# A nanobody against the sheet face of ribosomal protein uL18

An exposed tyrosine, flanked by a phenylalanine and a glutamine, marks a patch of β-sheet on the large ribosomal subunit protein uL18 of Petrotoga mobilis, our target. The structures and outcomes described here are computed predictions, plausible but untested by experiment.

Target sequence: MIKQLDKKALRQKRHLRVRKNVRGTSEKPRLTVFKSQKHIYAQIIDDTKGVTLASASTTQKQLKEKLEKTWDENAAKEVGKLIAEKAKEKGITEIVFDRSGYKYHGKVKALAEAARETGLKF

Starting nanobody: EVQLVESGGGVVQPGRSLRLSCAASGFTFSESLMHWVRQAPGKGLEWIGNIMAEDFANYNPSLKSLVTISRDDSTNTLYLQMNSLRAEDTAIYYCARDDLDTDKIDYWGKGTLVTVSS

Predicted starting complex, target first:
Amino acid sequence: MIKQLDKKALRQKRHLRVRKNVRGTSEKPRLTVFKSQKHIYAQIIDDTKGVTLASASTTQKQLKEKLEKTWDENAAKEVGKLIAEKAKEKGITEIVFDRSGYKYHGKVKALAEAARETGLKF
Amino acid sequence: EVQLVESGGGVVQPGRSLRLSCAASGFTFSESLMHWVRQAPGKGLEWIGNIMAEDFANYNPSLKSLVTISRDDSTNTLYLQMNSLRAEDTAIYYCARDDLDTDKIDYWGKGTLVTVSS
Repeated sequence: MIKQLDKKALRQKRHLRVRKNVRGTSEKPRLTVFKSQKHIYAQIIDDTKGVTLASASTTQKQLKEKLEKTWDENAAKEVGKLIAEKAKEKGITEIVFDRSGYKYHGKVKALAEAARETGLKF
Repeated sequence: EVQLVESGGGVVQPGRSLRLSCAASGFTFSESLMHWVRQAPGKGLEWIGNIMAEDFANYNPSLKSLVTISRDDSTNTLYLQMNSLRAEDTAIYYCARDDLDTDKIDYWGKGTLVTVSS
């Protein structure tokens, strides 16, 4: 609990700084990510309107039943693929990637690369 | 059966803070995307924000400085903290569940009335 709270506070501060520098629009919304101990999450956000345009996570039945692990790089690839598929269904082809205070490697990179491979430009 | 029950509404003075709660049951709360939405008298629905995970909330930019959304997955409870309340914040406040498979809100609470009045 205390260790998680400390990491939570630090991540939130980093995320706030990154978000100030990375903003999405209606034409090029922001793809933002979050990872917990057990799950991986993504949202596509129009920052000009403050709304979420699409969401995906390993907590969804579609992904949870498909995956042996919901927190590894393969899981991140599946979230990236799903969020990109949802974006395409809504006519979203370009996004701005917000690494959300994480370094661009591992699961974050896997999610982003899968989204790119599925058709999102960024 | 899915149930969402808001509480914590009431009459408050301008400039004060208020915390609303939403008790959830009938589904796996910890795996759900949850929203707060409000409706002022005579107005349409206004989205306040959502939360996918304990540290993953997103907000309406016009309300972002005034509100904080949180959740406690151990008690299946969603929270809305509102600060520096104004008369225009008078509204019925609803919690809602998003169906991630359809990307649509599929369940709404009954709402809790907040009246900001001196």

Numbering runs sequentially along each chain, without an antibody scheme. The binder's CDR2 lies across target Phe34, Tyr41 and Gln43, while acidic residues in CDR1 and CDR3 reach lysines on the target's helices. Each mutant is made from the current lead and compared with it, beginning with this starting nanobody.

## Glu31 to Arg and Leu33 to Tyr

This CDR1 pair is predicted to be strongly deleterious. Binder Glu31 forms a salt bridge with target Lys64 and rests on Thr59, while binder Leu33 only grazes target Ser55. The mutant cannot be placed reliably. Arginine facing lysine may be repelled, though the bulky tyrosine could also contribute.

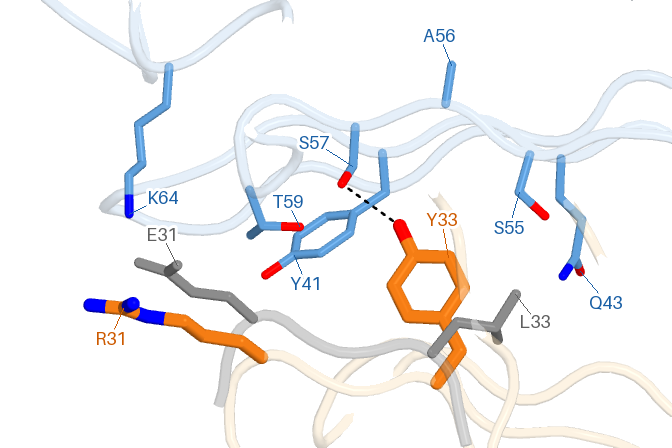
Glu31 to Arg and Leu33 to Tyr near target Ser55, Thr59 and Lys64, with old side chains gray, new ones orange and target residues blue. These views use one predicted model apiece and draw its polar contacts as dashes; the discussion ignores those that don't recur across predictions.

## Glu54 to Leu and Phe56 to Leu

Two leucines in CDR2 are predicted to be very harmful. Binder Glu54 hardly reaches target Lys8, but binder Phe56 spreads over target Thr32, Val33, Phe34, Tyr41 and Gln43. No dependable complex emerges, perhaps because leucine cannot cover the sheet as a flat ring does.

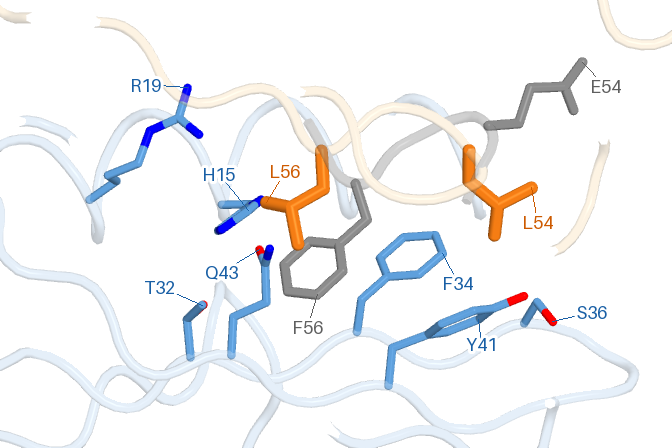
Phe56 to Leu and Glu54 to Leu, with target Thr32, Phe34, Tyr41 and Gln43.

## Met52 to Pro and Asn58 to Gln

The prediction for this pair is severely deleterious. Binder Met52 lies against target Tyr41, Gln43 and Ser55, and binder Asn58 against target Ile45. The new contacts are uncertain, but proline has less reach than methionine and may distort the start of CDR2.

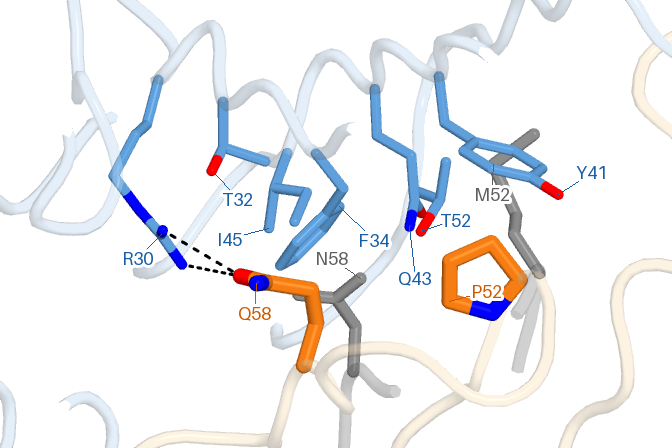
Met52 to Pro and Asn58 to Gln beside target Tyr41, Gln43 and Ile45.

## Glu31 to Asn, Leu33 to Asn and Ala53 to Tyr

Together these substitutions are predicted to be harmful. Binder Asn31 lacks the charge that pairs with target Lys64, and tyrosine may crowd the spot where binder Ala53 meets target Phe34 and Tyr41. With the mutant's position unresolved, both explanations are inferences.

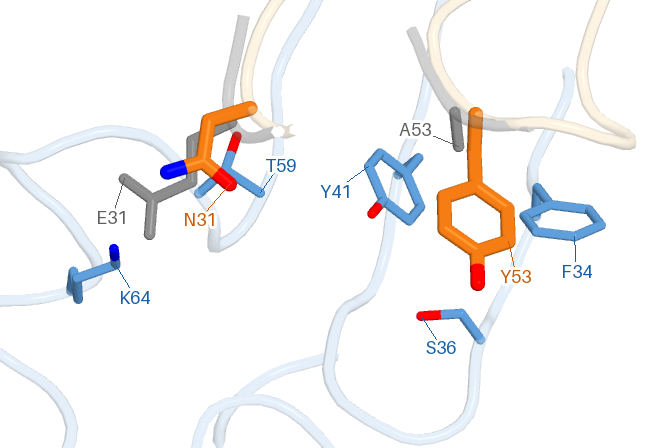
Ala53 to Tyr and Glu31 to Asn, with target Phe34, Tyr41 and Lys64.

## Glu31 to Tyr, Asn50 to Tyr and Met52 to Val

This combination is predicted to be highly deleterious. Binder Asn50 hydrogen-bonds to target Gln43 and Thr52, a geometry tyrosine is unlikely to reproduce. The mutant also gives up the CDR1 charge facing target Lys64 and the long side chain over Tyr41, and it finds no convincing placement.

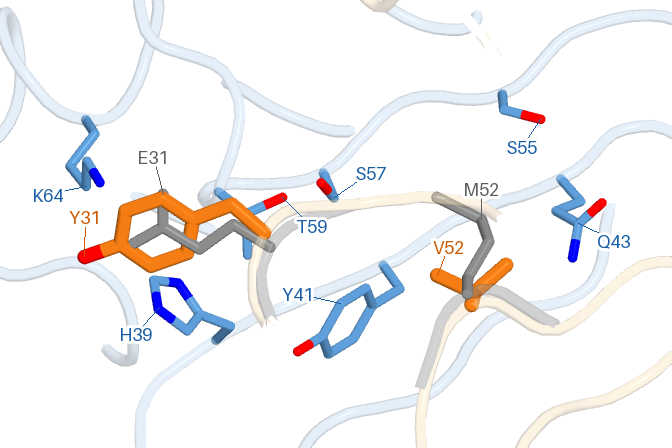
Met52 to Val and Glu31 to Tyr, overlaid on the current lead's pose near target Tyr41, Gln43 and Lys64.

## Leu33 to Ile and Asn50 to Ser

These modest changes are predicted to do great harm. Serine may be too short to replace binder Asn50 between target Gln43 and Thr52. The complex is poorly defined, however, and a branched isoleucine near target Ser55 could share the blame.

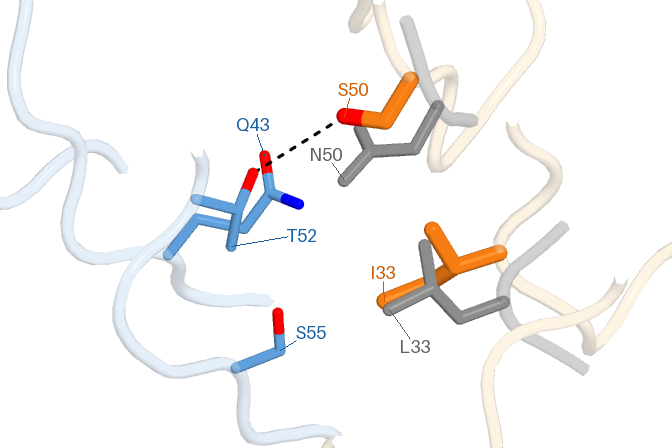
Asn50 to Ser and Leu33 to Ile beside target Gln43, Thr52 and Ser55.

## Asp55 to Leu and Asp103 to Glu

Replacing these aspartates is predicted to be deleterious. Binder Leu55 still touches target Phe34 and Gln12, but loses the salt bridge to Lys8 and the hydrogen bond to Gln12. In CDR3, Glu103 preserves the salt bridges to target Lys86 and Lys90, although binder Leu100 slips off target Ser55. Either the lost polar contacts or that slip could explain the cost.

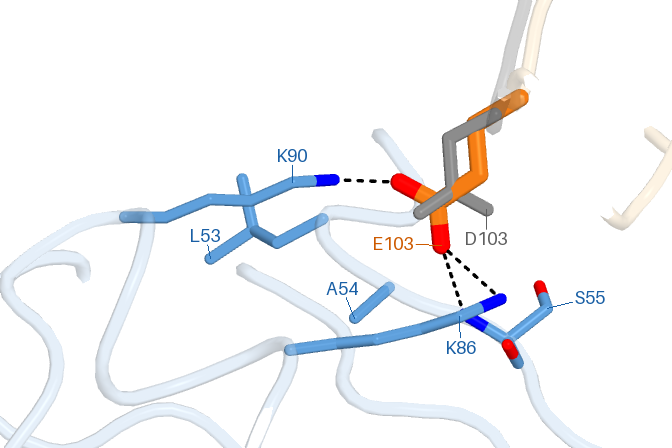
Asp103 to Glu with target Ser55, Lys86 and Lys90.

## Glu31 to Asp, Met52 to Ile and Asp106 to Glu

Though conservative, this set is predicted to be very harmful. Binder Asp31 may fall short of target Lys64, and branched isoleucine may sit awkwardly against target Tyr41. Binder Asp106, in CDR3, has no stable contact to lose. The mutant's docking is too uncertain to separate these effects.

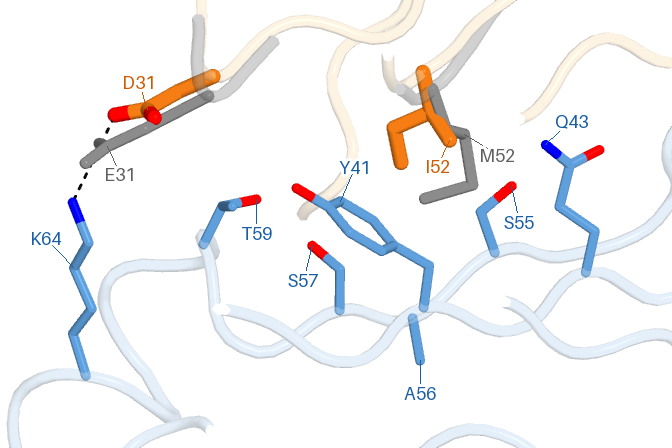
Met52 to Ile and Glu31 to Asp near target Tyr41, Gln43 and Lys64.

## Glu54 to Pro, Asp55 to Glu and Tyr59 to His

This CDR2 trio is predicted to be beneficial, and the mutant becomes the current lead. Binder Glu55 keeps the contact with target Phe34 and the salt bridge to Lys8, but not the hydrogen bond to Gln12. Binder Pro54 makes no lasting contact, and position 59 trades a faint touch on target Gly50 for one on Arg19.

The gains appear in CDR3, where Asp101 now leans on target Lys61 and hydrogen-bonds to the backbone of Lys61 and Gln62. Proline might stiffen CDR2 and adjust the binder's seating, but no single substitution can be credited.

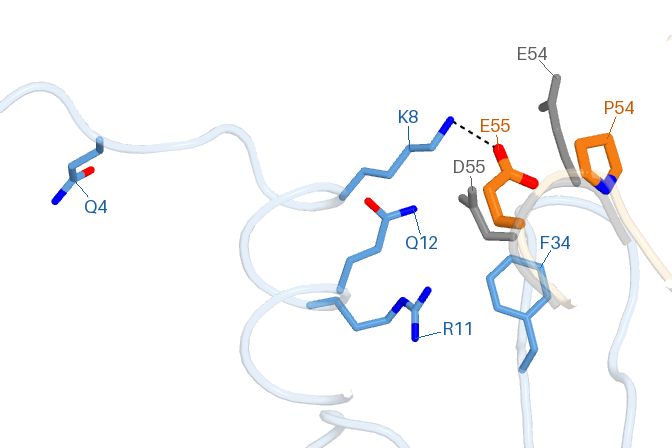
Asp55 to Glu and Glu54 to Pro near target Lys8, Gln12 and Phe34.

## Met52 to Glu and Lys104 to Ala

The predicted effect of this pair is strongly deleterious. A charge replaces the methionine lying on target Tyr41, Gln43 and Ser55, while CDR3 loses a lysine with no persistent target contact. No reliable arrangement results, and either change could be responsible.

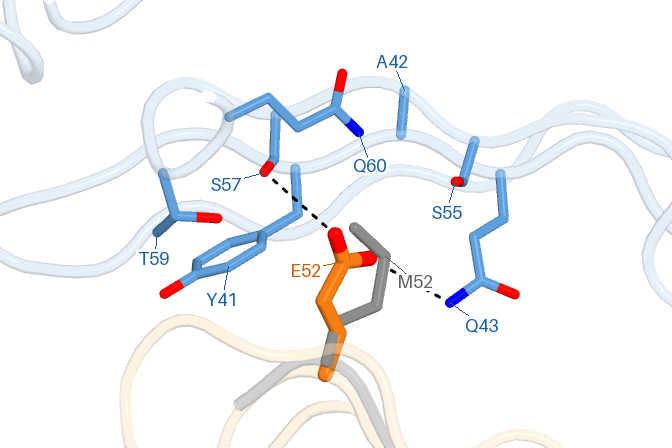
Met52 to Glu among target Tyr41, Gln43 and Ser55.

## Glu55 to Asp and Lys104 to Ala

These substitutions are predicted to be very harmful. Binder Asp55 meets target Lys8 and Phe34 as glutamate does, and binder position 104 still makes no steady contact. Only the packing of binder Asp101 against target Lys61 disappears, which hardly explains so large an effect. Binder Lys104 may help shape the otherwise acidic CDR3.

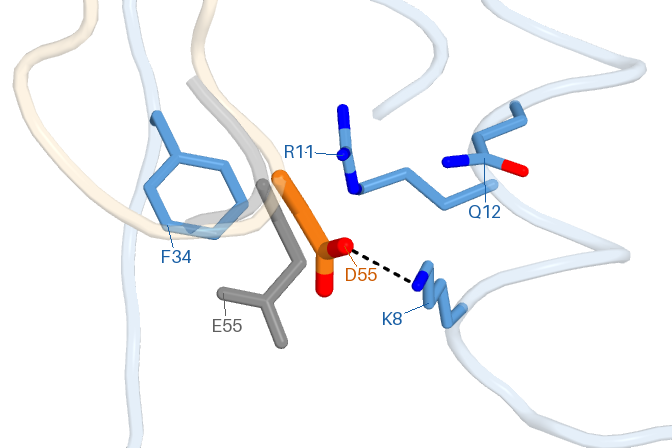
Glu55 to Asp beside target Lys8, Gln12 and Phe34.

## Met52 to Glu, Glu55 to Asp and Lys104 to Ala

Combining all three is predicted to be severely deleterious. The binder side chains facing target Tyr41 and Lys8 both change, and the new contacts cannot be assigned. Loss of binder Lys104 is common to this mutant and the previous two, which casts suspicion on it without isolating it.

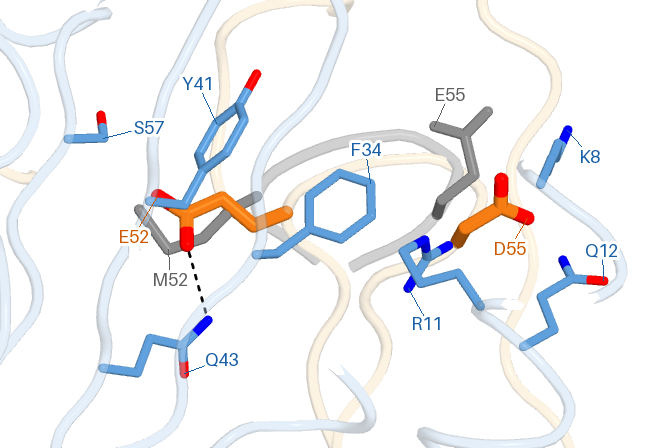
Met52 to Glu and Glu55 to Asp, with target Lys8, Phe34, Tyr41 and Gln43.

## Met52 to Leu and Leu100 to Phe

This hydrophobic exchange is predicted to be highly harmful. Binder Leu100, in CDR3, nestles against target Ser55 and Gln60, with backbone hydrogen bonds to Gln60 and Lys86. A ring there might displace the loop, and leucine may fit target Tyr41 less well than methionine. The mutant has no trustworthy orientation.

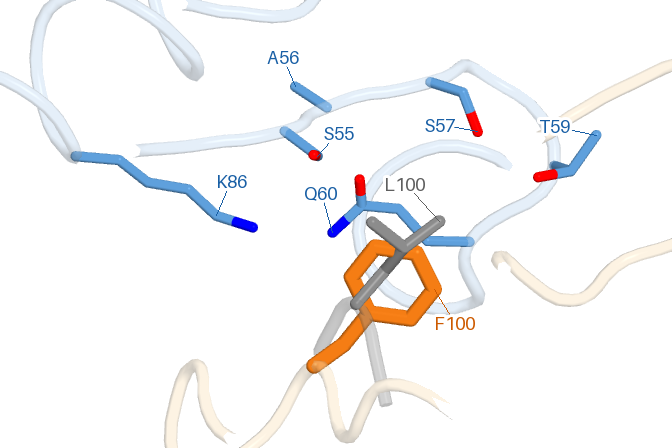
Leu100 to Phe, overlaid on the current lead's pose beside target Ser55, Gln60 and Lys86.

## Asn50 to Thr, Ala53 to Phe and Glu55 to Tyr

A large deleterious effect is predicted for these CDR2 changes. Threonine may miss the hydrogen bonds to target Gln43 and Thr52, and tyrosine cannot form the salt bridge to target Lys8. The new rings may also compete for room around target Phe34, though the complex is too ill-defined to tell.

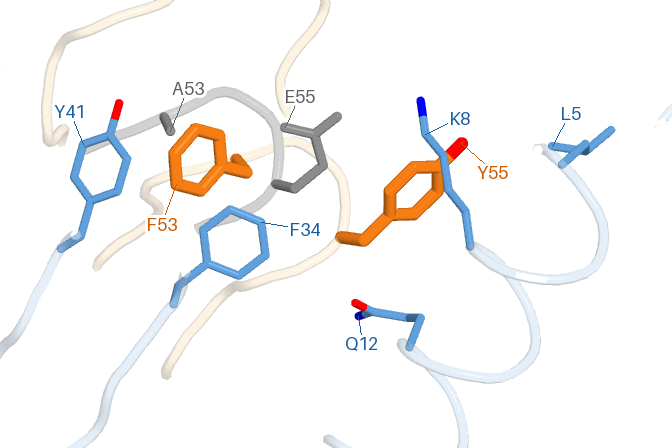
Glu55 to Tyr and Ala53 to Phe near target Lys8, Phe34 and Tyr41.

## Met52 to Glu and Asp98 to Thr

This pair is predicted to be helpful, and both substitutions join the current lead. Binder Glu52 stays against target Tyr41, leaves Ser55, and turns the packing on Gln43 into a hydrogen bond. Glutamate plausibly suits the spot, offering methylenes to the ring and a carboxylate to the amide. Binder position 98, in CDR3, has no steady contact before or after.

Elsewhere, binder Thr102 gains a backbone hydrogen bond to target Lys90, and framework Pro61 moves to target Asp47 as binder Asn60 takes its place on target Gly50. Binder Glu31 loses its backbone hydrogen bond to target Thr59, and binder Phe56 a contact with target Ala42.

Glu52 fares badly alongside Ala104, so its context seems to matter. One possibility is charge balance: removing Asp98 offsets the binder's new acid, whereas removing Lys104 compounds it.

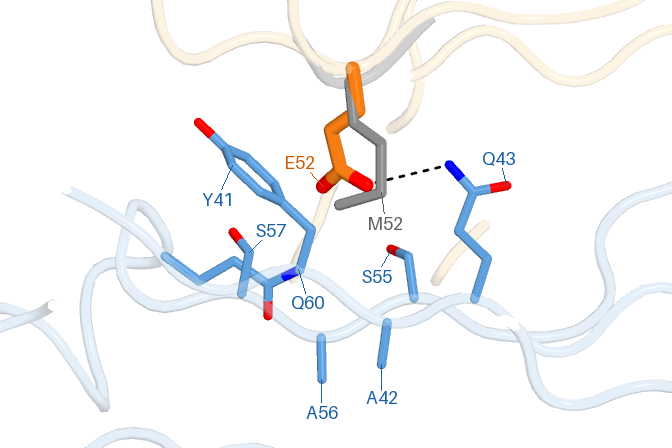
Met52 to Glu beside target Tyr41, Ala42, Gln43 and Ser55.

## Leu33 to Asp, Phe56 to Tyr and Leu100 to Ile

These three are predicted to be strongly deleterious. The added hydroxyl may not fit where binder Phe56 covers the sheet, and aspartate brings another charge near target Gln43. Isoleucine could also alter the fit against target Gln60. Without a credible placement, the causes remain entangled.

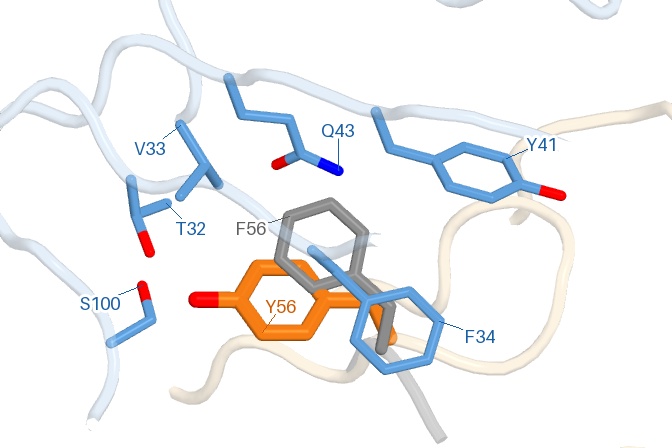
Phe56 to Tyr, overlaid on the current lead's pose at target Thr32, Phe34, Tyr41 and Gln43.

## What this target wants from a binder

The best design overall: EVQLVESGGGVVQPGRSLRLSCAASGFTFSESLMHWVRQAPGKGLEWIGNIEAPEFANHNPSLKSLVTISRDDSTNTLYLQMNSLRAEDTAIYYCARTDLDTDKIDYWGKGTLVTVSS

It carries Met52 to Glu, Glu54 to Pro, Asp55 to Glu, Tyr59 to His and Asp98 to Thr. Together these are predicted to be highly beneficial relative to the start, though the modelled interface is only moderately certain.

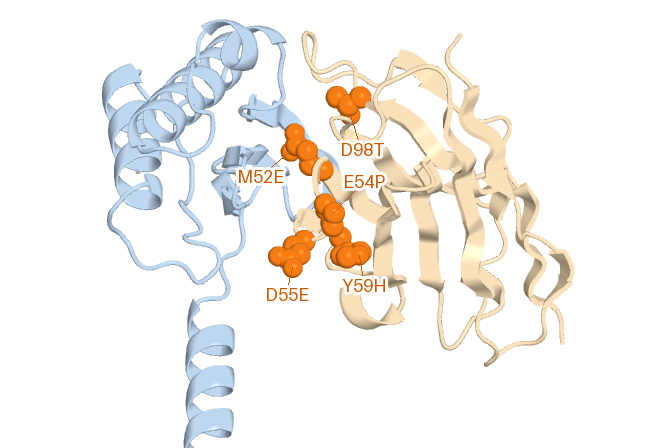
The final complex, with the target pale blue, the binder pale orange and side chains that differ from the start as orange spheres.

The predictions favor a CDR2 fitted closely to target Phe34, Tyr41 and Gln43. On the binder, that means a flat phenylalanine at 56, a small alanine at 53, and asparagines at 50 and 58 to hydrogen-bond with target Gln43. Binder position 52 appears to want a long, unbranched side chain: methionine, or glutamate in the company of Thr98. Binder Glu55, favored together with Pro54 and His59, rests on target Phe34, though its salt bridge to Lys8 is absent from the final model.

Around this core, the predictions favor acids facing the helical lysines, with binder Glu31 opposite target Lys64 and binder Asp103 opposite target Lys86 and Lys90. Binder Leu100 against target Gln60 and framework Trp47 against target Val51 add further packing.

They disfavor mutants with rings at binder positions 53 or 100, replacements for Glu31, Asn50 or Phe56, branched residues or proline at 52, or alanine in place of Lys104. Every mutant carries several substitutions, so these preferences are firmer for the combinations than for any one residue.